Interviewer: The target is bacterial Stage VI sporulation protein F: MDIKGKIEEIVERVKADKDFSSKFMSDPVKAVESVIGIDLPDAQINALIDGVKAKLTADKAGDMLGSIKKLF

The starting nanobody, numbered sequentially along its chain, is: EVQLVESGGGTVQPGGSLRLSCEVSGTTGIIFAMGWDRQAPGKQRELVATIDLFDPPDYADSVKGRFAISRDKDKNTVYLEMNNLKPEDTAVYYCDVRMLDARTMEEHRSWGQGTQVTVSS

Backbone model:
Amino acid sequence: MDIKGKIEEIVERVKADKDFSSKFMSDPVKAVESVIGIDLPDAQINALIDGVKAKLTADKAGDMLGSIKKLF
Amino acid sequence: EVQLVESGGGTVQPGGSLRLSCEVSGTTGIIFAMGWDRQAPGKQRELVATIDLFDPPDYADSVKGRFAISRDKDKNTVYLEMNNLKPEDTAVYYCDVRMLDARTMEEHRSWGQGTQVTVSS
Repeated sequence: MDIKGKIEEIVERVKADKDFSSKFMSDPVKAVESVIGIDLPDAQINALIDGVKAKLTADKAGDMLGSIKKLF
Repeated sequence: EVQLVESGGGTVQPGGSLRLSCEVSGTTGIIFAMGWDRQAPGKQRELVATIDLFDPPDYADSVKGRFAISRDKDKNTVYLEMNNLKPEDTAVYYCDVRMLDARTMEEHRSWGQGTQVTVSS
């Protein structure tokens, strides 16, 4: 288990799971914490959230639906 | 930039104890592993102990049962409690921090300036 794997899991769940995507949009801190299963300092949680958002935007450059862009 | 502030080194007699600490600041990434390396004169740097986000601490065979690593996640501080010190533990000890930039998935590794530990009779 590693932090890269956790980040990738969050990204994939936002893409594939509408309930998780909704939770990520409304409370990204809690959504992230539910996947990583450990406490991180707030600054690190925020850095992780920013990274997930950046990956979602980059992944969608070639095949992104407009609804994902509305998240940002 | 990342800053690592080490403390706790010194000179002790064989069988003695020391506690090293390293406080990490200035990072904008995710600290996913912290630990300690050491380098004795004329030898290569070696990993002594590491602690990461998900797994229990890991130790070099030479220090197992004598050293204990821990972290204070609220302050991004890692500690190394060194007990039953031996002359072969004499080295410069470096704080060793691994960080991830979640935007790029690039990993970065930083070492402190080192703190001297000397075990002599």

Designer: All structures and binding effects here are computed estimates, which experiments would have to confirm.

Interviewer: Would lysine in place of the binder's Thr28, phenylalanine in place of Ile30 and glutamate in place of Asp58 hurt binding?

Designer: Yes, they're predicted to hurt, so the starting design stays. In CDR1, Ile30 rests against the target's Ile3 and Leu48, and Thr28 grazes its Ala47. Asp58, in CDR2, has no steady contact. The variant can't be placed reliably on the target, leaving the cause unclear.

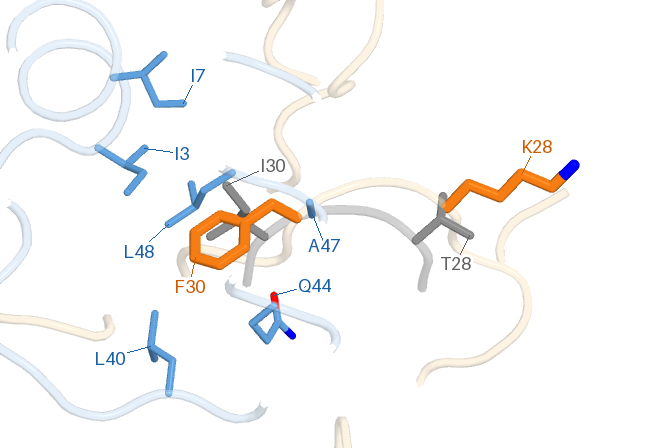
Phenylalanine in place of Ile30 and lysine in place of Thr28 near the target's Ile3, Ala47 and Leu48, with old side chains gray, new ones orange and target residues blue. The close-ups each come from a single predicted structure, whose polar contacts are dashed; the text follows the consensus of the predictions, so the two can differ.

Interviewer: Is it favourable to put arginine in place of Gly29, phenylalanine in place of Ile30, leucine in place of Met99 and valine in place of Ala102?

Designer: Yes, it's predicted to be favourable, and becomes the best design so far. Phe30 keeps the target's Ile3 and Leu48 and adds Leu40 and Gln44. In CDR3, Val102 settles against the target's Ile7 and Gly51, which alanine only brushes. Arg29 makes glancing contact, and Leu99 nothing steady. Fuller coverage of this greasy surface may help, though Phe30 also appears in the previous variant, so it guarantees nothing.

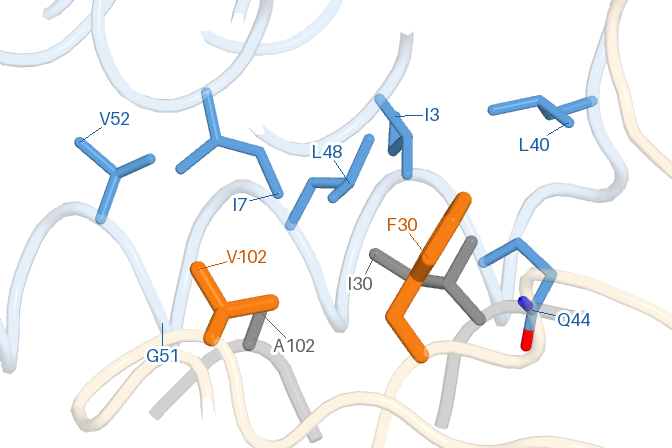
Phenylalanine in place of Ile30 and valine in place of Ala102, by the target's Ile3, Ile7, Leu40 and Leu48.

Interviewer: Tag this variant better, worse or tie: aspartate in place of Arg29, isoleucine in place of Phe30, tyrosine in place of Phe32 and alanine in place of Val102.

Designer: Worse by far, in the prediction. It has no dependable pose. I suspect that shrinking Phe30 and Val102 leaves too little to cover the target's helices.

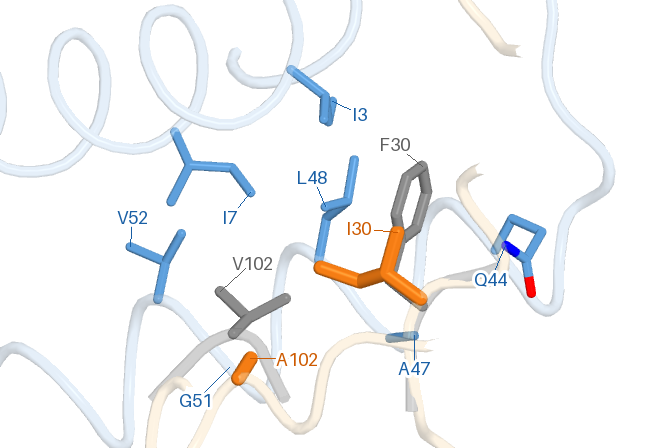
Isoleucine in place of Phe30 and alanine in place of Val102, laid onto the earlier pose near the target's Ile3, Ile7 and Leu48.

Interviewer: Suppose we introduce glycine in place of Arg29, again with isoleucine in place of Phe30, tyrosine in place of Phe32 and alanine in place of Val102. What happens?

Designer: Binding would probably weaken greatly. Of the ring's partners on the target, Ile30 keeps only Leu48, and Ala102 merely skims the surface. Tyr32 leans on the target's Ile3, apparently without compensating.

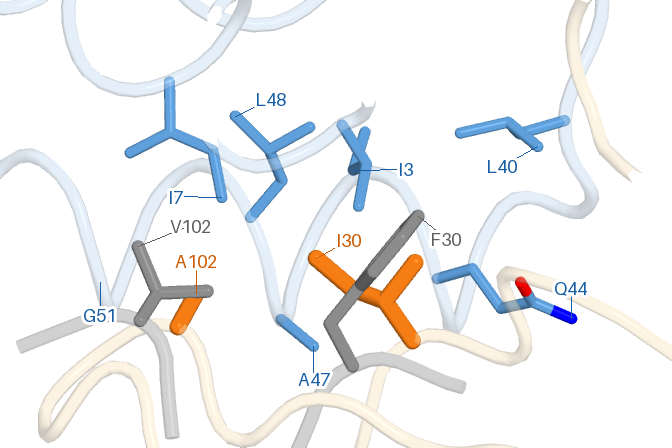
Isoleucine in place of Phe30 and alanine in place of Val102, beside the target's Ile3, Ile7, Leu40 and Leu48.

Interviewer: I only have budget for improvements. Does glycine in place of Phe32, with serine in place of Phe54 and alanine in place of Val102, qualify?

Designer: It qualifies; predicted binding goes up, and all these mutations carry forward. Phe32 hardly reaches the target, so glycine sacrifices little. Ser54 gives up the ring's contacts with the target's Asp2, Ile3 and Ile38, while the binder's Leu53 gains the target's Leu40. Ala102 now meets the target's Leu48, so valine isn't essential. Less bulk may let the loops seat better, but the contacts don't establish that.

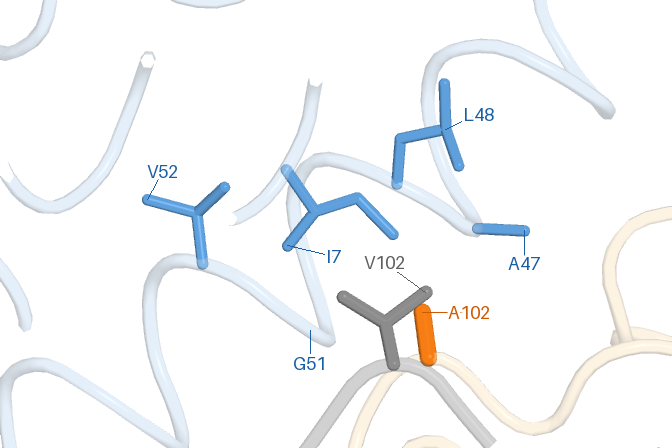
Alanine in place of Val102, near the target's Ile7, Leu48 and Gly51.

Interviewer: Would lysine in place of Thr28, valine in place of Thr104 and glutamate in place of His108 hurt?

Designer: No, they should actually help, making this the best design so far. Lys28 grazes the target's Ala47 as threonine does, and the other positions have no steady contact before or after. Elsewhere, the binder's Arg103 gains the target's Asp50, an opposite charge, while the binder's Glu107 stops resting on the target's Lys4. Direct contacts don't explain the gain.

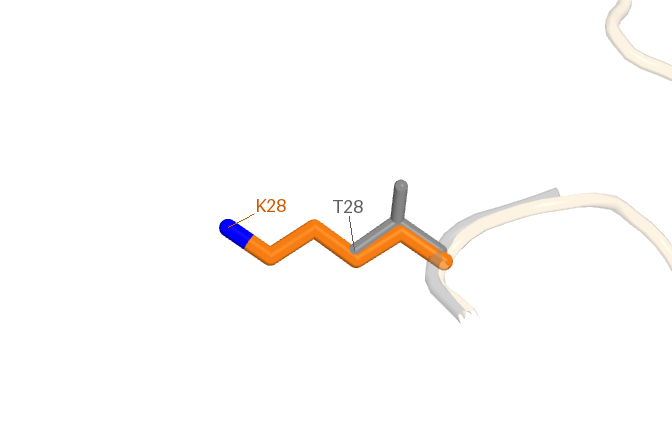
Lysine in place of Thr28, with no target residue close enough to be drawn.

Interviewer: Are phenylalanine in place of Leu53, glutamate in place of Asp55 and glycine in place of Ala102 favourable together?

Designer: No, they're predicted to be very unfavourable. Phe53 trades the target's Ile38 for Gln44, and although it keeps Leu40, the binder's Phe30 loses that contact. The rings may be competing for space. Glu55 preserves the hydrogen bond to the target's Met1 backbone, but the binder's Asp52 loses its own. Gly102, like alanine, makes only light contact.

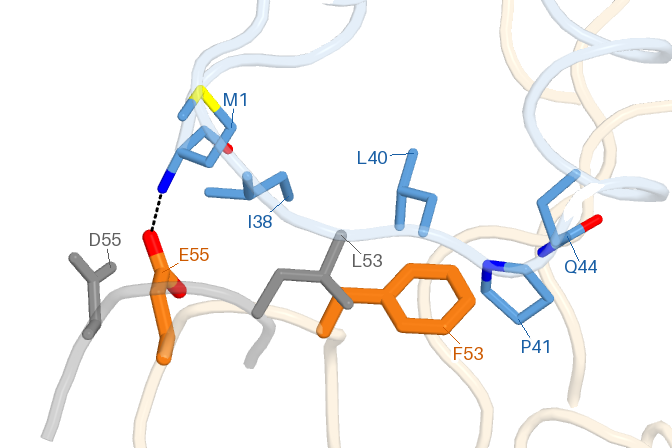
Phenylalanine in place of Leu53 and glutamate in place of Asp55, near the target's Met1, Ile38, Leu40 and Gln44.

Interviewer: Better, worse or tie: threonine in place of Lys28, isoleucine in place of Phe30 and phenylalanine in place of Ser54?

Designer: Much worse, as modelled. With no trustworthy placement, the new contacts are unknown. Lys28 and Ser54 touch the target only lightly, so losing Phe30's broad contact is my main suspect.

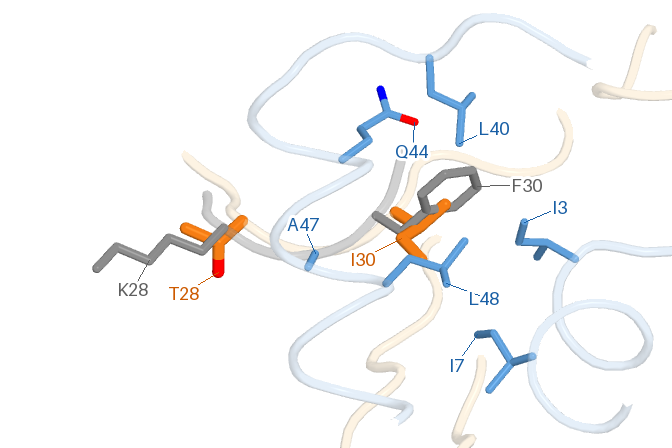
Isoleucine in place of Phe30 and threonine in place of Lys28, near the target's Ile3, Leu40, Ala47 and Leu48.

Interviewer: What would happen with phenylalanine in place of Leu53, asparagine in place of Ala102 and glutamate in place of Met105?

Designer: Binding would probably fall sharply. Met105 lies against the target's Lys4, Ile7 and Glu8, with a backbone hydrogen bond to Lys4. Glu105 abandons these for a salt bridge with the target's Lys55, and an exposed charge pair may be poor payment for that fit. Phe53 again loses the target's Ile38, and Asn102 only brushes the surface.

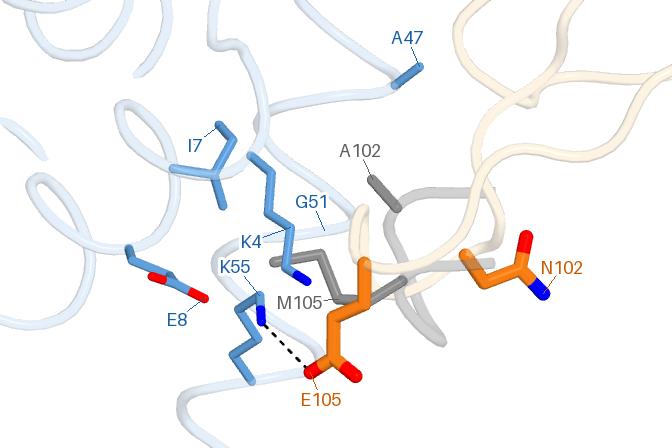
Glutamate in place of Met105 and asparagine in place of Ala102, by the target's Lys4, Ile7, Gly51 and Lys55.

Interviewer: Does isoleucine in place of Phe30, with phenylalanine in place of Ser54 and leucine in place of Met105, earn a share of my budget?

Designer: It doesn't; predicted binding drops steeply, and the pose is uncertain. Leucine is hydrophobic like methionine, though branched and shorter. I can't judge it separately, because Phe30 goes too.

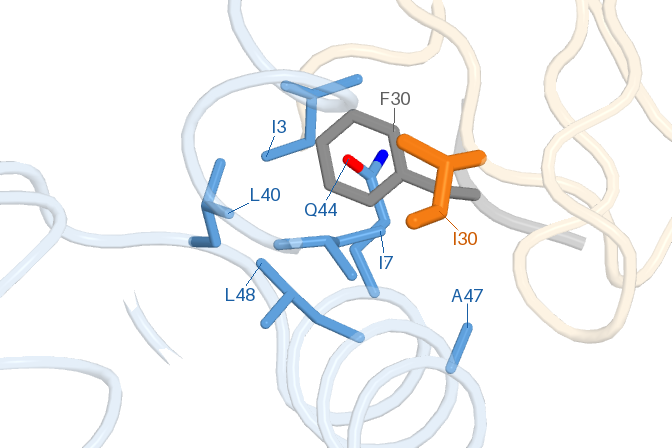
Isoleucine in place of Phe30, near the target's Ile3, Leu40, Gln44 and Leu48.

Interviewer: Would isoleucine in place of Leu53, leucine in place of Ala102 and isoleucine in place of Arg103 hurt?

Designer: Yes, they're predicted to hurt badly, even though Leu102 fits against the target's Ile7, Leu48 and Gly51. Ile53 swaps the target's Ile38 for Ile3. Ile103 keeps the target's Ala54 and adds a backbone hydrogen bond to Lys55, but loses Asp50. The binder's Asp52 also loses its bond to the target's Met1. Extra hydrophobic contact seemingly can't offset those losses.

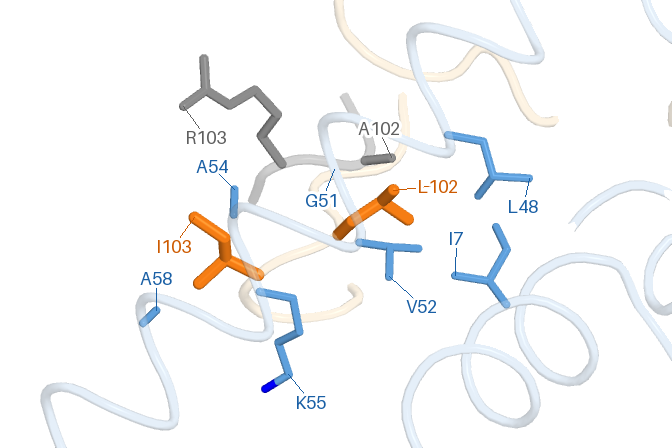
Leucine in place of Ala102 and isoleucine in place of Arg103, beside the target's Ile7, Leu48, Ala54 and Lys55.

Interviewer: Is tyrosine in place of Ile31, with tyrosine in place of Asp52 and methionine in place of Leu100, a favourable change?

Designer: No, the prediction is strongly unfavourable, with no convincing pose. Each original residue has a job: Ile31's backbone hydrogen-bonds to the target's Gln44, Asp52 bonds to its Met1 backbone, and Leu100 rests on its Lys4. Bulky tyrosines could disturb those bonds, but that's a guess.

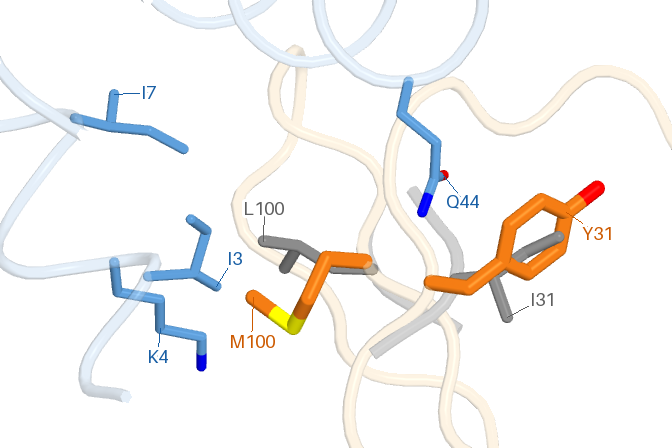
Methionine in place of Leu100 and tyrosine in place of Ile31, laid onto the earlier pose near the target's Ile3, Lys4 and Gln44.

Interviewer: How would you tag lysine in place of Arg29, glycine in place of Phe30, phenylalanine in place of Leu100 and leucine in place of Ala102?

Designer: Far worse, computationally, and no clear binding position emerges. Glycine has no side chain to cover the target's Ile3, Leu40 and Leu48, and larger CDR3 residues apparently can't stand in.

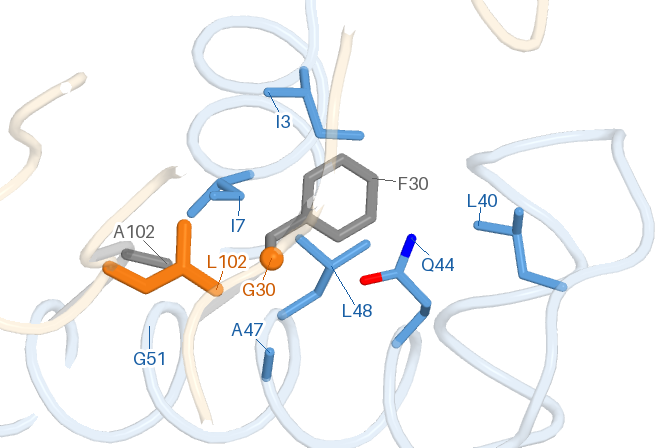
Glycine in place of Phe30 and leucine in place of Ala102, laid onto the earlier pose near the target's Ile3, Ile7, Leu40 and Leu48.

Interviewer: Suppose we use isoleucine in place of Phe30, glutamate in place of Asp52 and phenylalanine in place of Ser54.

Designer: Binding would likely be much weaker. Glutamate keeps the charge, but its extra length might misalign the bond to the target's Met1. Without a reliable pose, I can't separate that from the changes at positions 30 and 54.

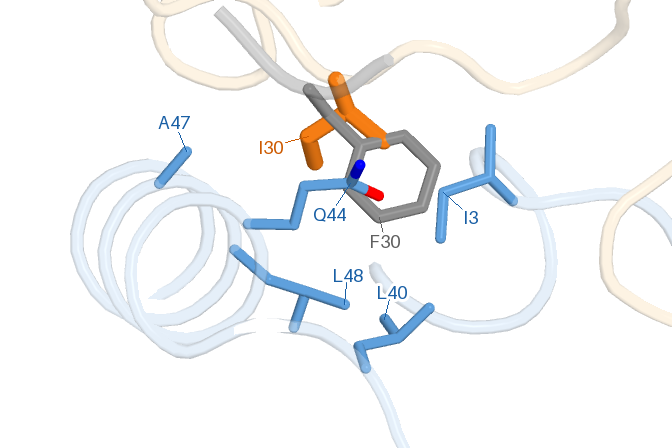
Isoleucine in place of Phe30, beside the target's Ile3, Leu40, Gln44 and Leu48.

Interviewer: Would threonine in place of Lys28, isoleucine in place of Phe30, phenylalanine in place of Gly32 and histidine in place of Glu108 make the budget?

Designer: No, predicted binding goes far down. Ile30 holds the target's Ile3 and Leu48 but misses Leu40 and Gln44, while Phe32 adds contact with Ile3. Thr28 and His108 touch little or nothing. The binder's Arg103 and Met105 also lose the target's Asp50 and Glu8, respectively. A ring at position 32 seems no substitute for one at 30.

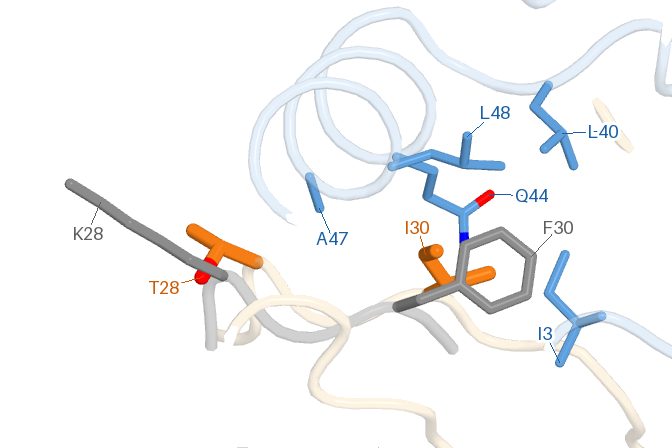
Isoleucine in place of Phe30 and threonine in place of Lys28, by the target's Ile3, Leu40, Gln44 and Ala47.

Interviewer: Would threonine in place of Lys28, isoleucine in place of Phe30, glutamate in place of Asp52 and phenylalanine in place of Ser54 hurt?

Designer: Yes, they're predicted to hurt severely, leaving the pose unresolved. The mutations at positions 30, 52 and 54 already fare badly together, probably by disrupting CDR1 and CDR2 contacts, and Thr28 doesn't rescue them.

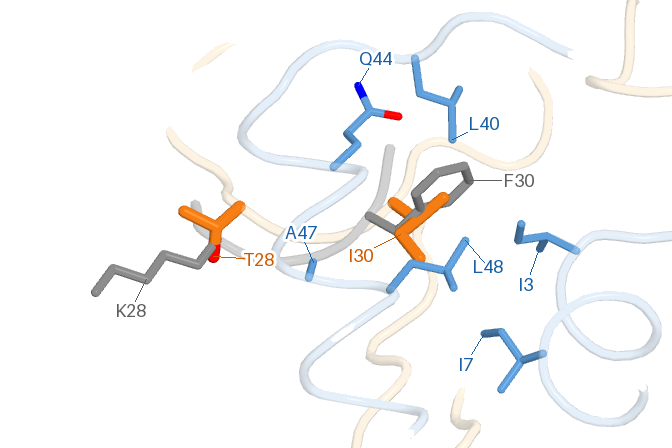
Isoleucine in place of Phe30 and threonine in place of Lys28, near the target's Ile3, Leu40, Gln44 and Leu48.

Interviewer: Which design comes out best overall?

Designer: The one carrying Lys28, Arg29, Phe30, Gly32, Ser54, Leu99, Val104 and Glu108. It has a confidently modelled interface and is predicted to bind far better than the start: EVQLVESGGGTVQPGGSLRLSCEVSGTKRFIGAMGWDRQAPGKQRELVATIDLSDPPDYADSVKGRFAISRDKDKNTVYLEMNNLKPEDTAVYYCDVRLLDARVMEEERSWGQGTQVTVSS

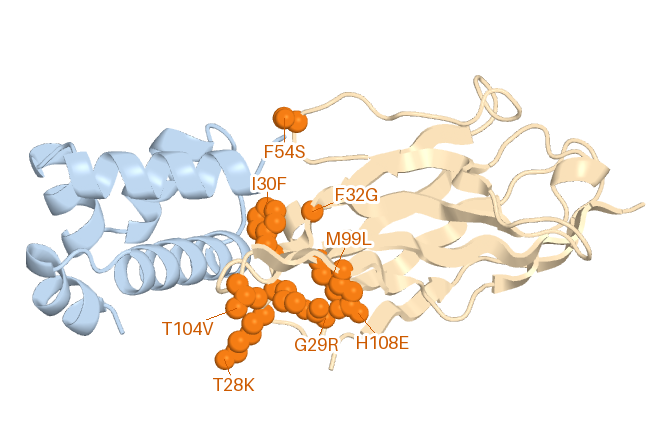
The whole final complex, with the target pale blue, the binder pale orange and side chains that differ from the start as orange spheres.

Interviewer: What does this target want from a binder?

Designer: The predictions favor an aromatic ring at binder position 30, spanning the target's Ile3, Leu40, Gln44 and Leu48, with leucine at 53 covering its Ile38 and Leu40. They favor keeping the hydrogen bonds from Ile31's backbone to the target's Gln44, and from Asp52 and Asp55 to its Met1 backbone. In CDR3, they favor Leu100 against the target's Lys4, flexible Met105 along its Lys4, Ile7 and Glu8, and positively charged Arg103 beside its Asp50 and Ala54. Small residues suffice at binder positions 32, 54 and 102.

They argue against shrinking Phe30, replacing Leu53, putting a charge at 105 or adding hydrophobic bulk at the expense of polar contacts. Since the mutations come in groups, each single-position preference remains an inference.